# Antibody substitutions against cell division protein ZapA

The target was cell division protein ZapA from a Clostridiales bacterium.

Target sequence: MLCAAGQSSGPRLFWRQQLLTGRFQLDKQKTAVRVAGREYTLVSADDPDHIRRVAQYVDRKILEAKASMRLSSAQAPVLAAINLADELIKAQDENSRLRREITALREALNTKA

Starting antibody Fv, with heavy (HC) and light (LC) chains each numbered sequentially: VH: EVQLVESGGGLVQPGKSLKLSCEASGFTFYRDYMHWVRQAPGRGLESVAYISANGDTIKYADAVKGRFTVSRDNAKNLLFLQMNILKSEDTAMYYCARDDFGEWYWGQGTMVTVSS VL: DIQMTQSPSSLPASLGDRVTINCQASQDIGSYFNWYQQKPGKAPKLLIYYADHLKDGVPSRFSGSGSGRDSSFTISSLESEDIGSYYCQQSLFYPATFGPGTKLEIK

Predicted starting complex, target first:
Amino acid sequence: MLCAAGQSSGPRLFWRQQLLTGRFQLDKQKTAVRVAGREYTLVSADDPDHIRRVAQYVDRKILEAKASMRLSSAQAPVLAAINLADELIKAQDENSRLRREITALREALNTKA
Amino acid sequence: EVQLVESGGGLVQPGKSLKLSCEASGFTFYRDYMHWVRQAPGRGLESVAYISANGDTIKYADAVKGRFTVSRDNAKNLLFLQMNILKSEDTAMYYCARDDFGEWYWGQGTMVTVSS
Amino acid sequence: DIQMTQSPSSLPASLGDRVTINCQASQDIGSYFNWYQQKPGKAPKLLIYYADHLKDGVPSRFSGSGSGRDSSFTISSLESEDIGSYYCQQSLFYPATFGPGTKLEIK
């Protein structure tokens, strides 16, 4: 559990130093990606194809922000992050709505039984 | 394996309508943007329409705006192109394409010929 | 809409030649260039995506490069089966747009 998203203090140079006590991370993989003209190596247990898609989605949002708002290379990633968070929150809200509908439909079925 | 199979093409007279279908398999259809692209005989490739994964964002080429309607049925893995008021310049091979964040996959195409 | 141009429009070449086709976008599209081969009567076949990623199953004599507004597509040693038309495409902005094509012929 002790994976430490948001656990860093000071410079974020040591994000992964908060180690899992008594466990090996046997499935971590390195995936090379290109975002906003720079190359990165991402470490994750997820499928490399998924990691590449995430990186490409971010890259696309940064380029769209630069084109639409004429933002600097420093500003565009911030707007891209805001837009991505907006999409995420909207998707979570729709997911919640759909889950409520499923529950209601299931209850209606059980009442008829 | 990704497969896209277009159908519904044929010979029609100007002013008439035709509906194309594309049946998708081998991927999570509801997560991807889908495109209709056409190619007139001896000519290059031209985007006709695209539709976002959930169907909320749609865009048409200027030449077909108001006459063509793209839609999708994510439960049945189907993409449609309703073509109304067909003109001779709509004569082309019509391709269905999956857009996997820039890695495109294509169907075999279905031919539409508009001739009097 | 993003305008895509290609050069040359027609390219006669000999077997074994190194062939290069160039593509230019009307604005910065990063690395979102695709390259296609098309045989008469067939659907376009994706060879290169994201400017330099070789599609699985495509021979290693095909390669791509570039970013920003320019991309190049290269066949290192032309083979007779490489006859056909070649198209570049931008895949970042919608609608996707295509270059006018390059017809590659064996002399």

The structures were all modelled, so every effect on binding is a prediction, not a measurement.

## HC loops and their LC neighbours

Step 1 combined F to Y at HC position 101 with Y to W at LC position 50. Engagement with the target likely faded, so the starting design remained the reference, the best design so far. HC F101 had rested on the target's R53 and Y57, while LC Y50 lay against R34 and hydrogen bonded to its backbone and to D59. (Residues without a chain label are the target's.) Tryptophan lacks tyrosine's hydroxyl, but the variant had no reliable pose, and neither substitution could be singled out.

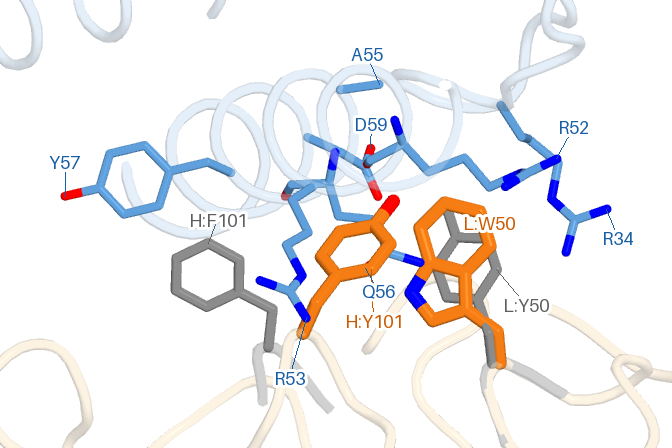
HC F101Y and LC Y50W laid onto the reference pose near R34, R53, Y57 and D59, with old side chains gray, new ones orange and target residues blue. Dashes in these pictures mark polar contacts in a single prediction; only those that persist from model to model count as bonds in the text.

Step 2 introduced Y to E at HC position 33 and F to I at HC position 101. The predicted call was better, and this became the reference. HC Y33 had made no consistent contact, and the glutamate only grazed R60. HC I101 left Y57 and settled against D49, R52, R53 and Q56. The pose shifted, bringing LC D28 onto L63 but breaking the salt bridge from HC D100 to R53. An acid near an arginine made chemical sense, though the credit belonged to the pair.

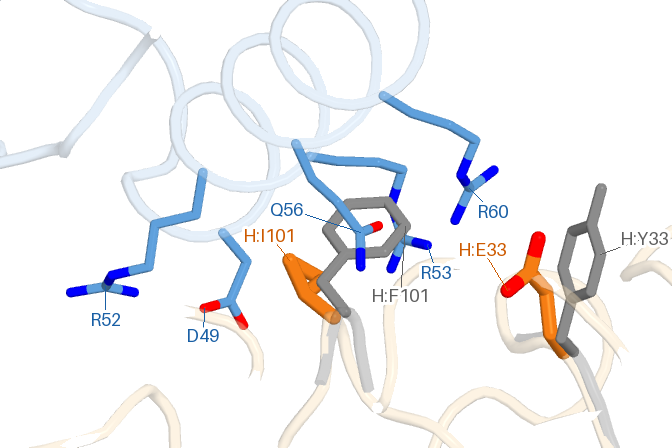
HC Y33E and F101I near D49, R52, R53, Q56 and R60, with the old binder laid onto the new pose.

## LC loops along the helix and strand

Step 3 paired G to D at LC position 30 with L to Y at LC position 92. Predicted affinity was severely compromised, and the pair was dropped. LC G30 had just reached L63, and LC L92 had leaned on R60 and L63, with a backbone hydrogen bond to R60. A charge and a bulkier ring may have suited this nonpolar spot poorly, but no dependable pose emerged to show it.

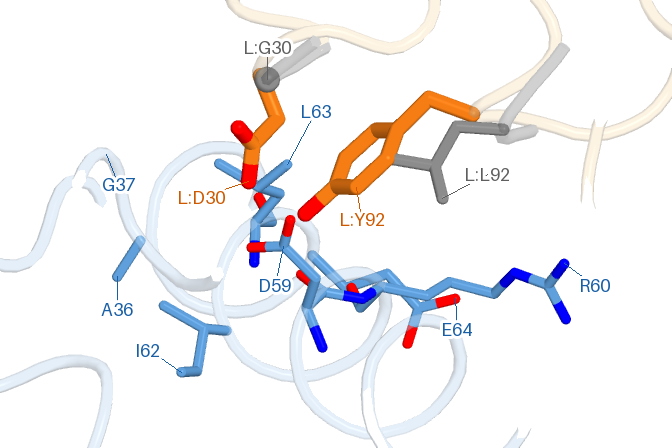
LC G30D and L92Y laid onto the reference pose near D59, R60, L63 and E64.

Step 4 made Y to I at LC position 32 and Y to L at LC position 50. What this produced was much weaker predicted binding, so the reference stood. LC Y32 had covered Q56 and D59, and LC Y50 had sat against R34, hydrogen bonding to its backbone. The variant could not be placed with confidence, perhaps because branched aliphatic side chains could not replace the flat rings.

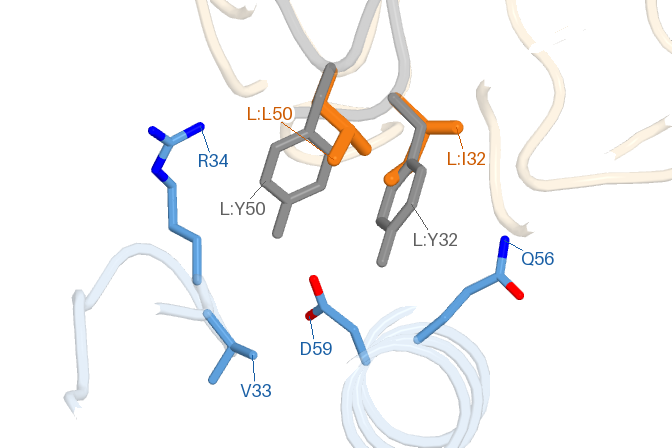
LC Y32I and Y50L laid onto the reference pose near V33, R34, Q56 and D59.

Step 5 was D to Y at LC position 52. Were the binder to take it on, the expected result would be a loss of binding, and it was not kept. The aspartate had formed a salt bridge with R34, which the neutral tyrosine merely brushed. Hydrogen bonds from LC S31 to R34 and from LC Y50 to its backbone also disappeared, suggesting that the charge pair steadied a small network on this strand.

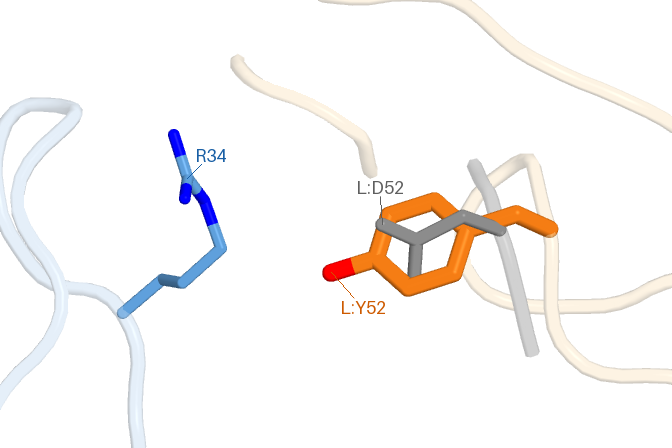
LC D52Y beside the target's R34.

Step 6 joined G to V at LC position 30 with Y to Q at LC position 50. Engagement likely faded sharply, and both were discarded. Valine added bulk where LC G30 had skimmed L63, and glutamine removed the ring that had lain on R34. Without a trustworthy pose, the cause stayed open.

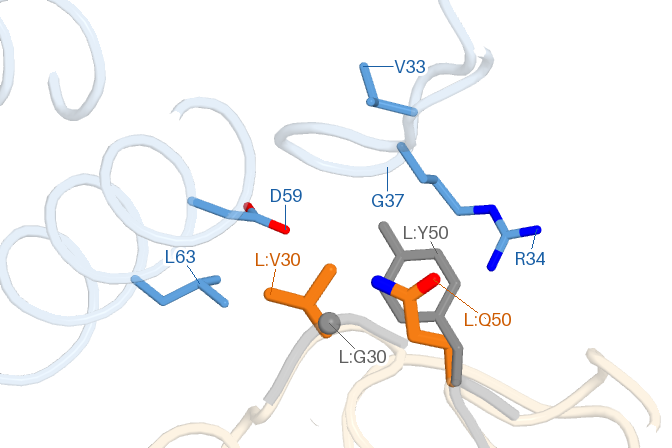
LC G30V and Y50Q laid onto the reference pose near R34, D59 and L63.

## The helix face from R53 to L63

Step 7 tried I to M at HC position 101 and Y to M at LC position 94. The computed call was no real difference, leaving the reference as it was. HC M101 kept R53 and Q56 but exchanged D49 and R52 for Y57. LC M94 scarcely reached R60, where the tyrosine had both packed and hydrogen bonded. Meanwhile, salt bridges formed from HC E33 to R60 and from HC D100 to R53, so gains and losses may have cancelled.

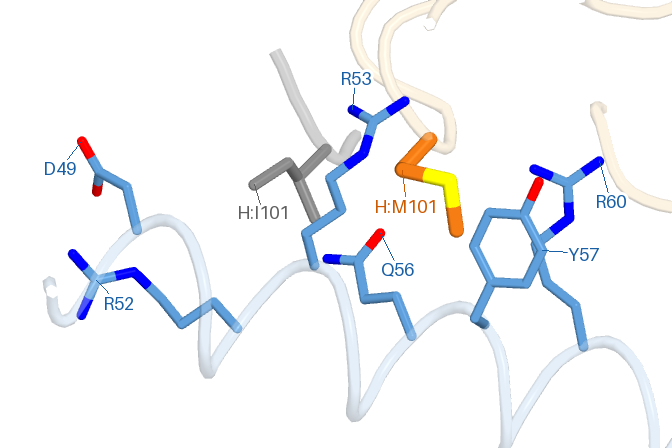
HC I101M among D49, R52, R53, Q56, Y57 and R60.

Step 8 was Y to F at LC position 32. Predicted affinity was greatly improved, and the variant became the reference. The tyrosine had lain on Q56 and D59, whereas the phenylalanine lay across D59, R60 and L63. The pose shifted: HC E33 paired with R60, HC D100 replaced HC D32 as the salt bridge partner of R53, and the HC I101 backbone hydrogen bonded to Q56. Removing the hydroxyl probably let the ring settle on L63 and the aliphatic stem of R60, reseating the HC as well.

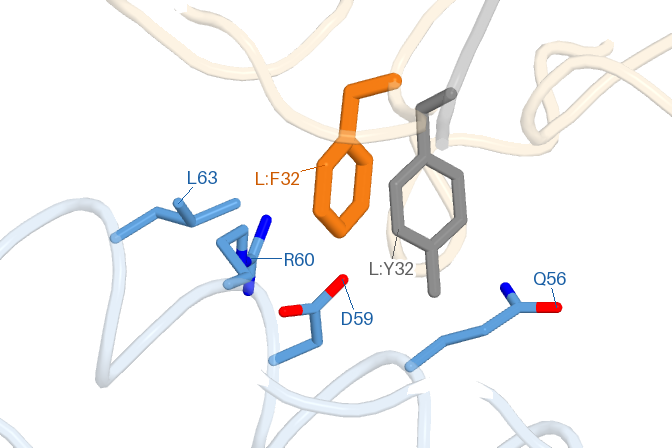
LC Y32F against Q56, D59, R60 and L63.

## CDR-L2 and surrounding loops

Step 9 combined Y to H at LC position 50 with F to R at LC position 93. This produced far weaker modelled binding and was set aside. LC Y50 had linked R34, Q56 and D59, but the shorter histidine held only Q56, and LC S31 and LC D52 also let go of R34. LC F93 had packed against E64 and A67, which the arginine hardly met, despite E64's opposite charge. New bonds to R60, including a salt bridge from HC D99, evidently did not compensate.

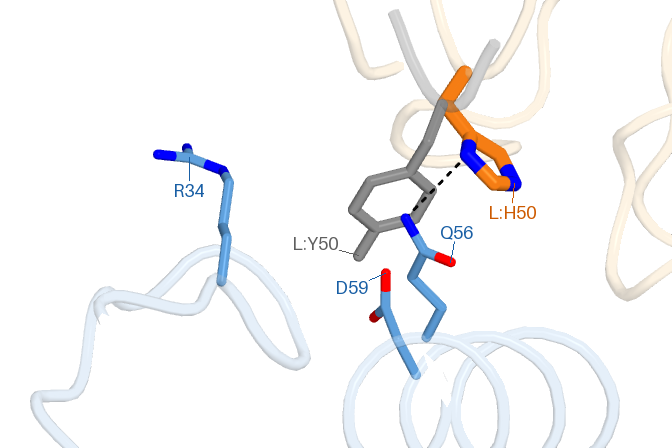
LC Y50H near R34, Q56 and D59.

Step 10 was A to Q at LC position 51. Were the binder to adopt it, essentially no change in binding would be expected, and the reference kept its alanine. Both side chains only brushed R34, suggesting a position on the rim. The backbone hydrogen bond from HC I101 to Q56 vanished at no apparent cost.

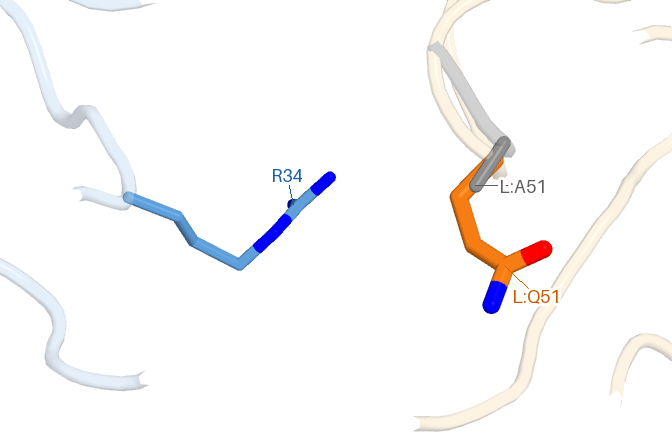
LC A51Q beside the target's R34.

Step 11 brought D to Y at HC position 32 and H to R at LC position 53. Engagement likely intensified, and both entered the reference. HC D32 had by now no lasting contact, and the tyrosine touched R53 lightly. LC R53 preserved the histidine's hydrogen bond to Q56 and added packing on the target's R52. Arginines can stack, which may have offset their like charges, but neither substitution was tested alone.

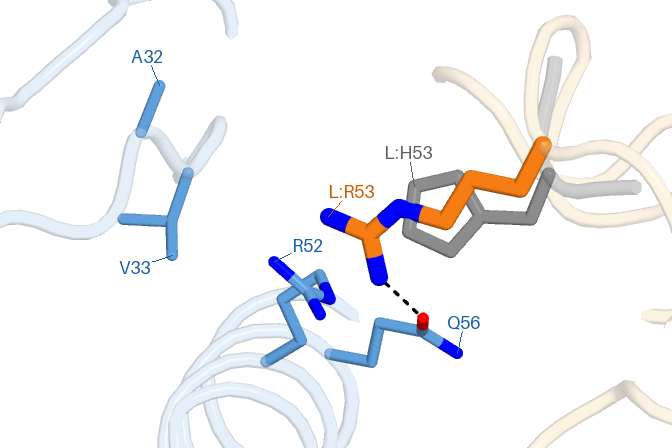
LC H53R near the target's A32, V33, R52 and Q56.

## Positions facing Q56 and D59

Step 12 was F to L at LC position 32. The predicted call was much worse, so phenylalanine stayed. Its ring now spanned Q56, D59, R60 and L63, while leucine reached only R60. Hydrophobicity alone was apparently insufficient without the breadth of a ring.

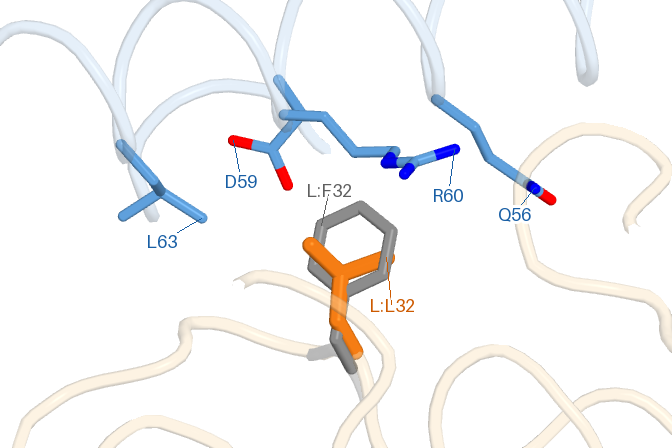
LC F32L against Q56, D59, R60 and L63.

Step 13 reverted F to Y at LC position 32. Predicted affinity was badly compromised, and the reversion was rejected. Tyrosine hydrogen bonded to D59 and the Q56 backbone but abandoned R60 and L63, and HC I101 lost its contact with Y57. As in step 8, the hydroxyl seemed to hold the ring away from its better seat, a cost the added hydrogen bonds did not repay.

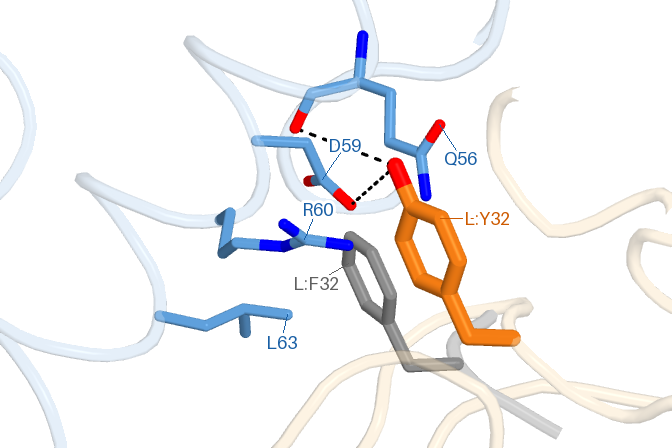
LC F32Y against Q56, D59, R60 and L63.

Step 14 was Y to N at LC position 50. What it produced was weaker predicted binding, and it was not retained. Asparagine kept a backbone hydrogen bond to R34 and contact with Q56, but lost the packing on R34 and the bonds to D59 and the R34 backbone. LC R53 also released Q56. The small amide was probably too short to bridge strand and helix.

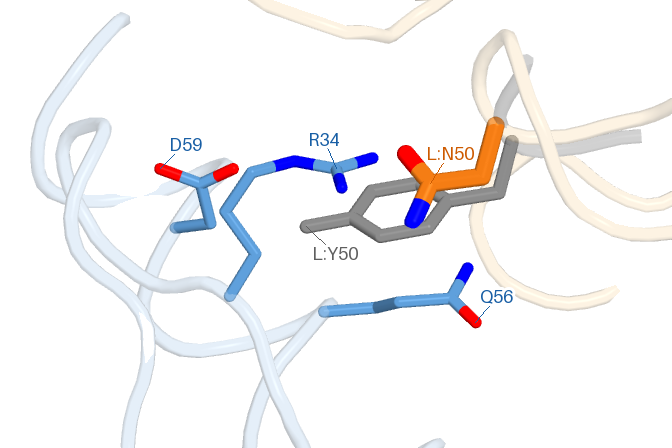
LC Y50N near R34, Q56 and D59.

Step 15 paired I to F at HC position 101 with F to L at LC position 32. Were the binder to take on both, a large loss of binding would be expected, so the reference held. HC F101 added R60 to the isoleucine's contacts with R53, Q56 and Y57, but lacked its backbone bond to Q56. LC L32 again reached only R60, and LC Y50 lost its bond to D59. The leucine had been very costly alone, so this showed only that HC F101 could not rescue it.

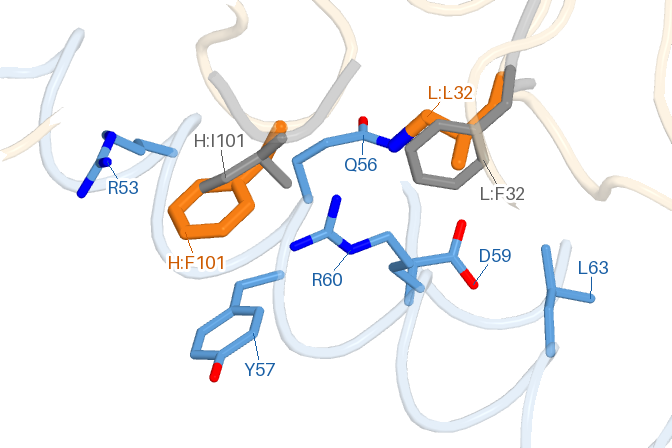
HC I101F and LC F32L near R53, Q56, Y57, D59, R60 and L63.

## What ZapA wants from a binder

The best design came from step 11, carrying HC Y32, E33 and I101 with LC F32 and R53. Its predicted binding was far better than the start's, with moderate confidence in the modelled interface.

Final sequence: VH: EVQLVESGGGLVQPGKSLKLSCEASGFTFYRYEMHWVRQAPGRGLESVAYISANGDTIKYADAVKGRFTVSRDNAKNLLFLQMNILKSEDTAMYYCARDDIGEWYWGQGTMVTVSS VL: DIQMTQSPSSLPASLGDRVTINCQASQDIGSFFNWYQQKPGKAPKLLIYYADRLKDGVPSRFSGSGSGRDSSFTISSLESEDIGSYYCQQSLFYPATFGPGTKLEIK

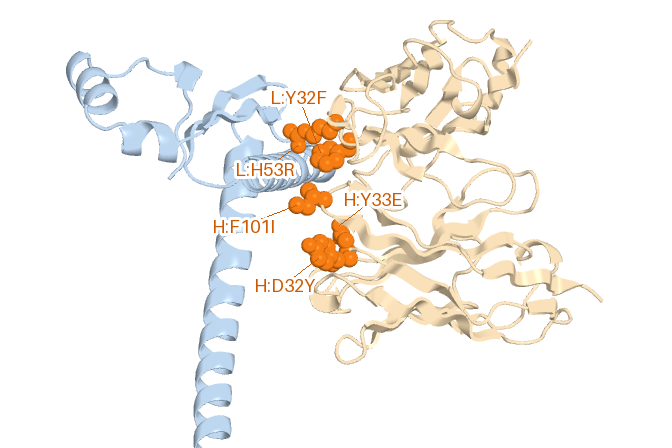
The whole final complex, with the target pale blue, the binder pale orange and side chains that differ from the start as orange spheres.

The predictions favored, most clearly, phenylalanine at LC position 32, a broad ring without a hydroxyl spanning Q56 to L63. They also favored tyrosine at LC position 50 to bridge the R34 strand and the helix, with LC D52 supplying a countercharge for R34.

The favored design placed two further acids, HC E33 and HC D100, against R60 and R53. Hydrophobic side chains covered the helix: HC I101 on R53, Q56 and Y57, LC L92 on R60 and L63, and LC F93 on E64 and A67. LC R53 lay on R52 and bonded to Q56. These assignments were less certain, since none was tested in isolation.

The models argued against leucine or tyrosine at LC position 32, shortening LC Y50, and trading the charge of LC D52 for a ring. Enlarging LC G30 was suspect too, though only tried in pairs. Extra hydrogen bonds were not worth pursuing at the expense of packing on the helix.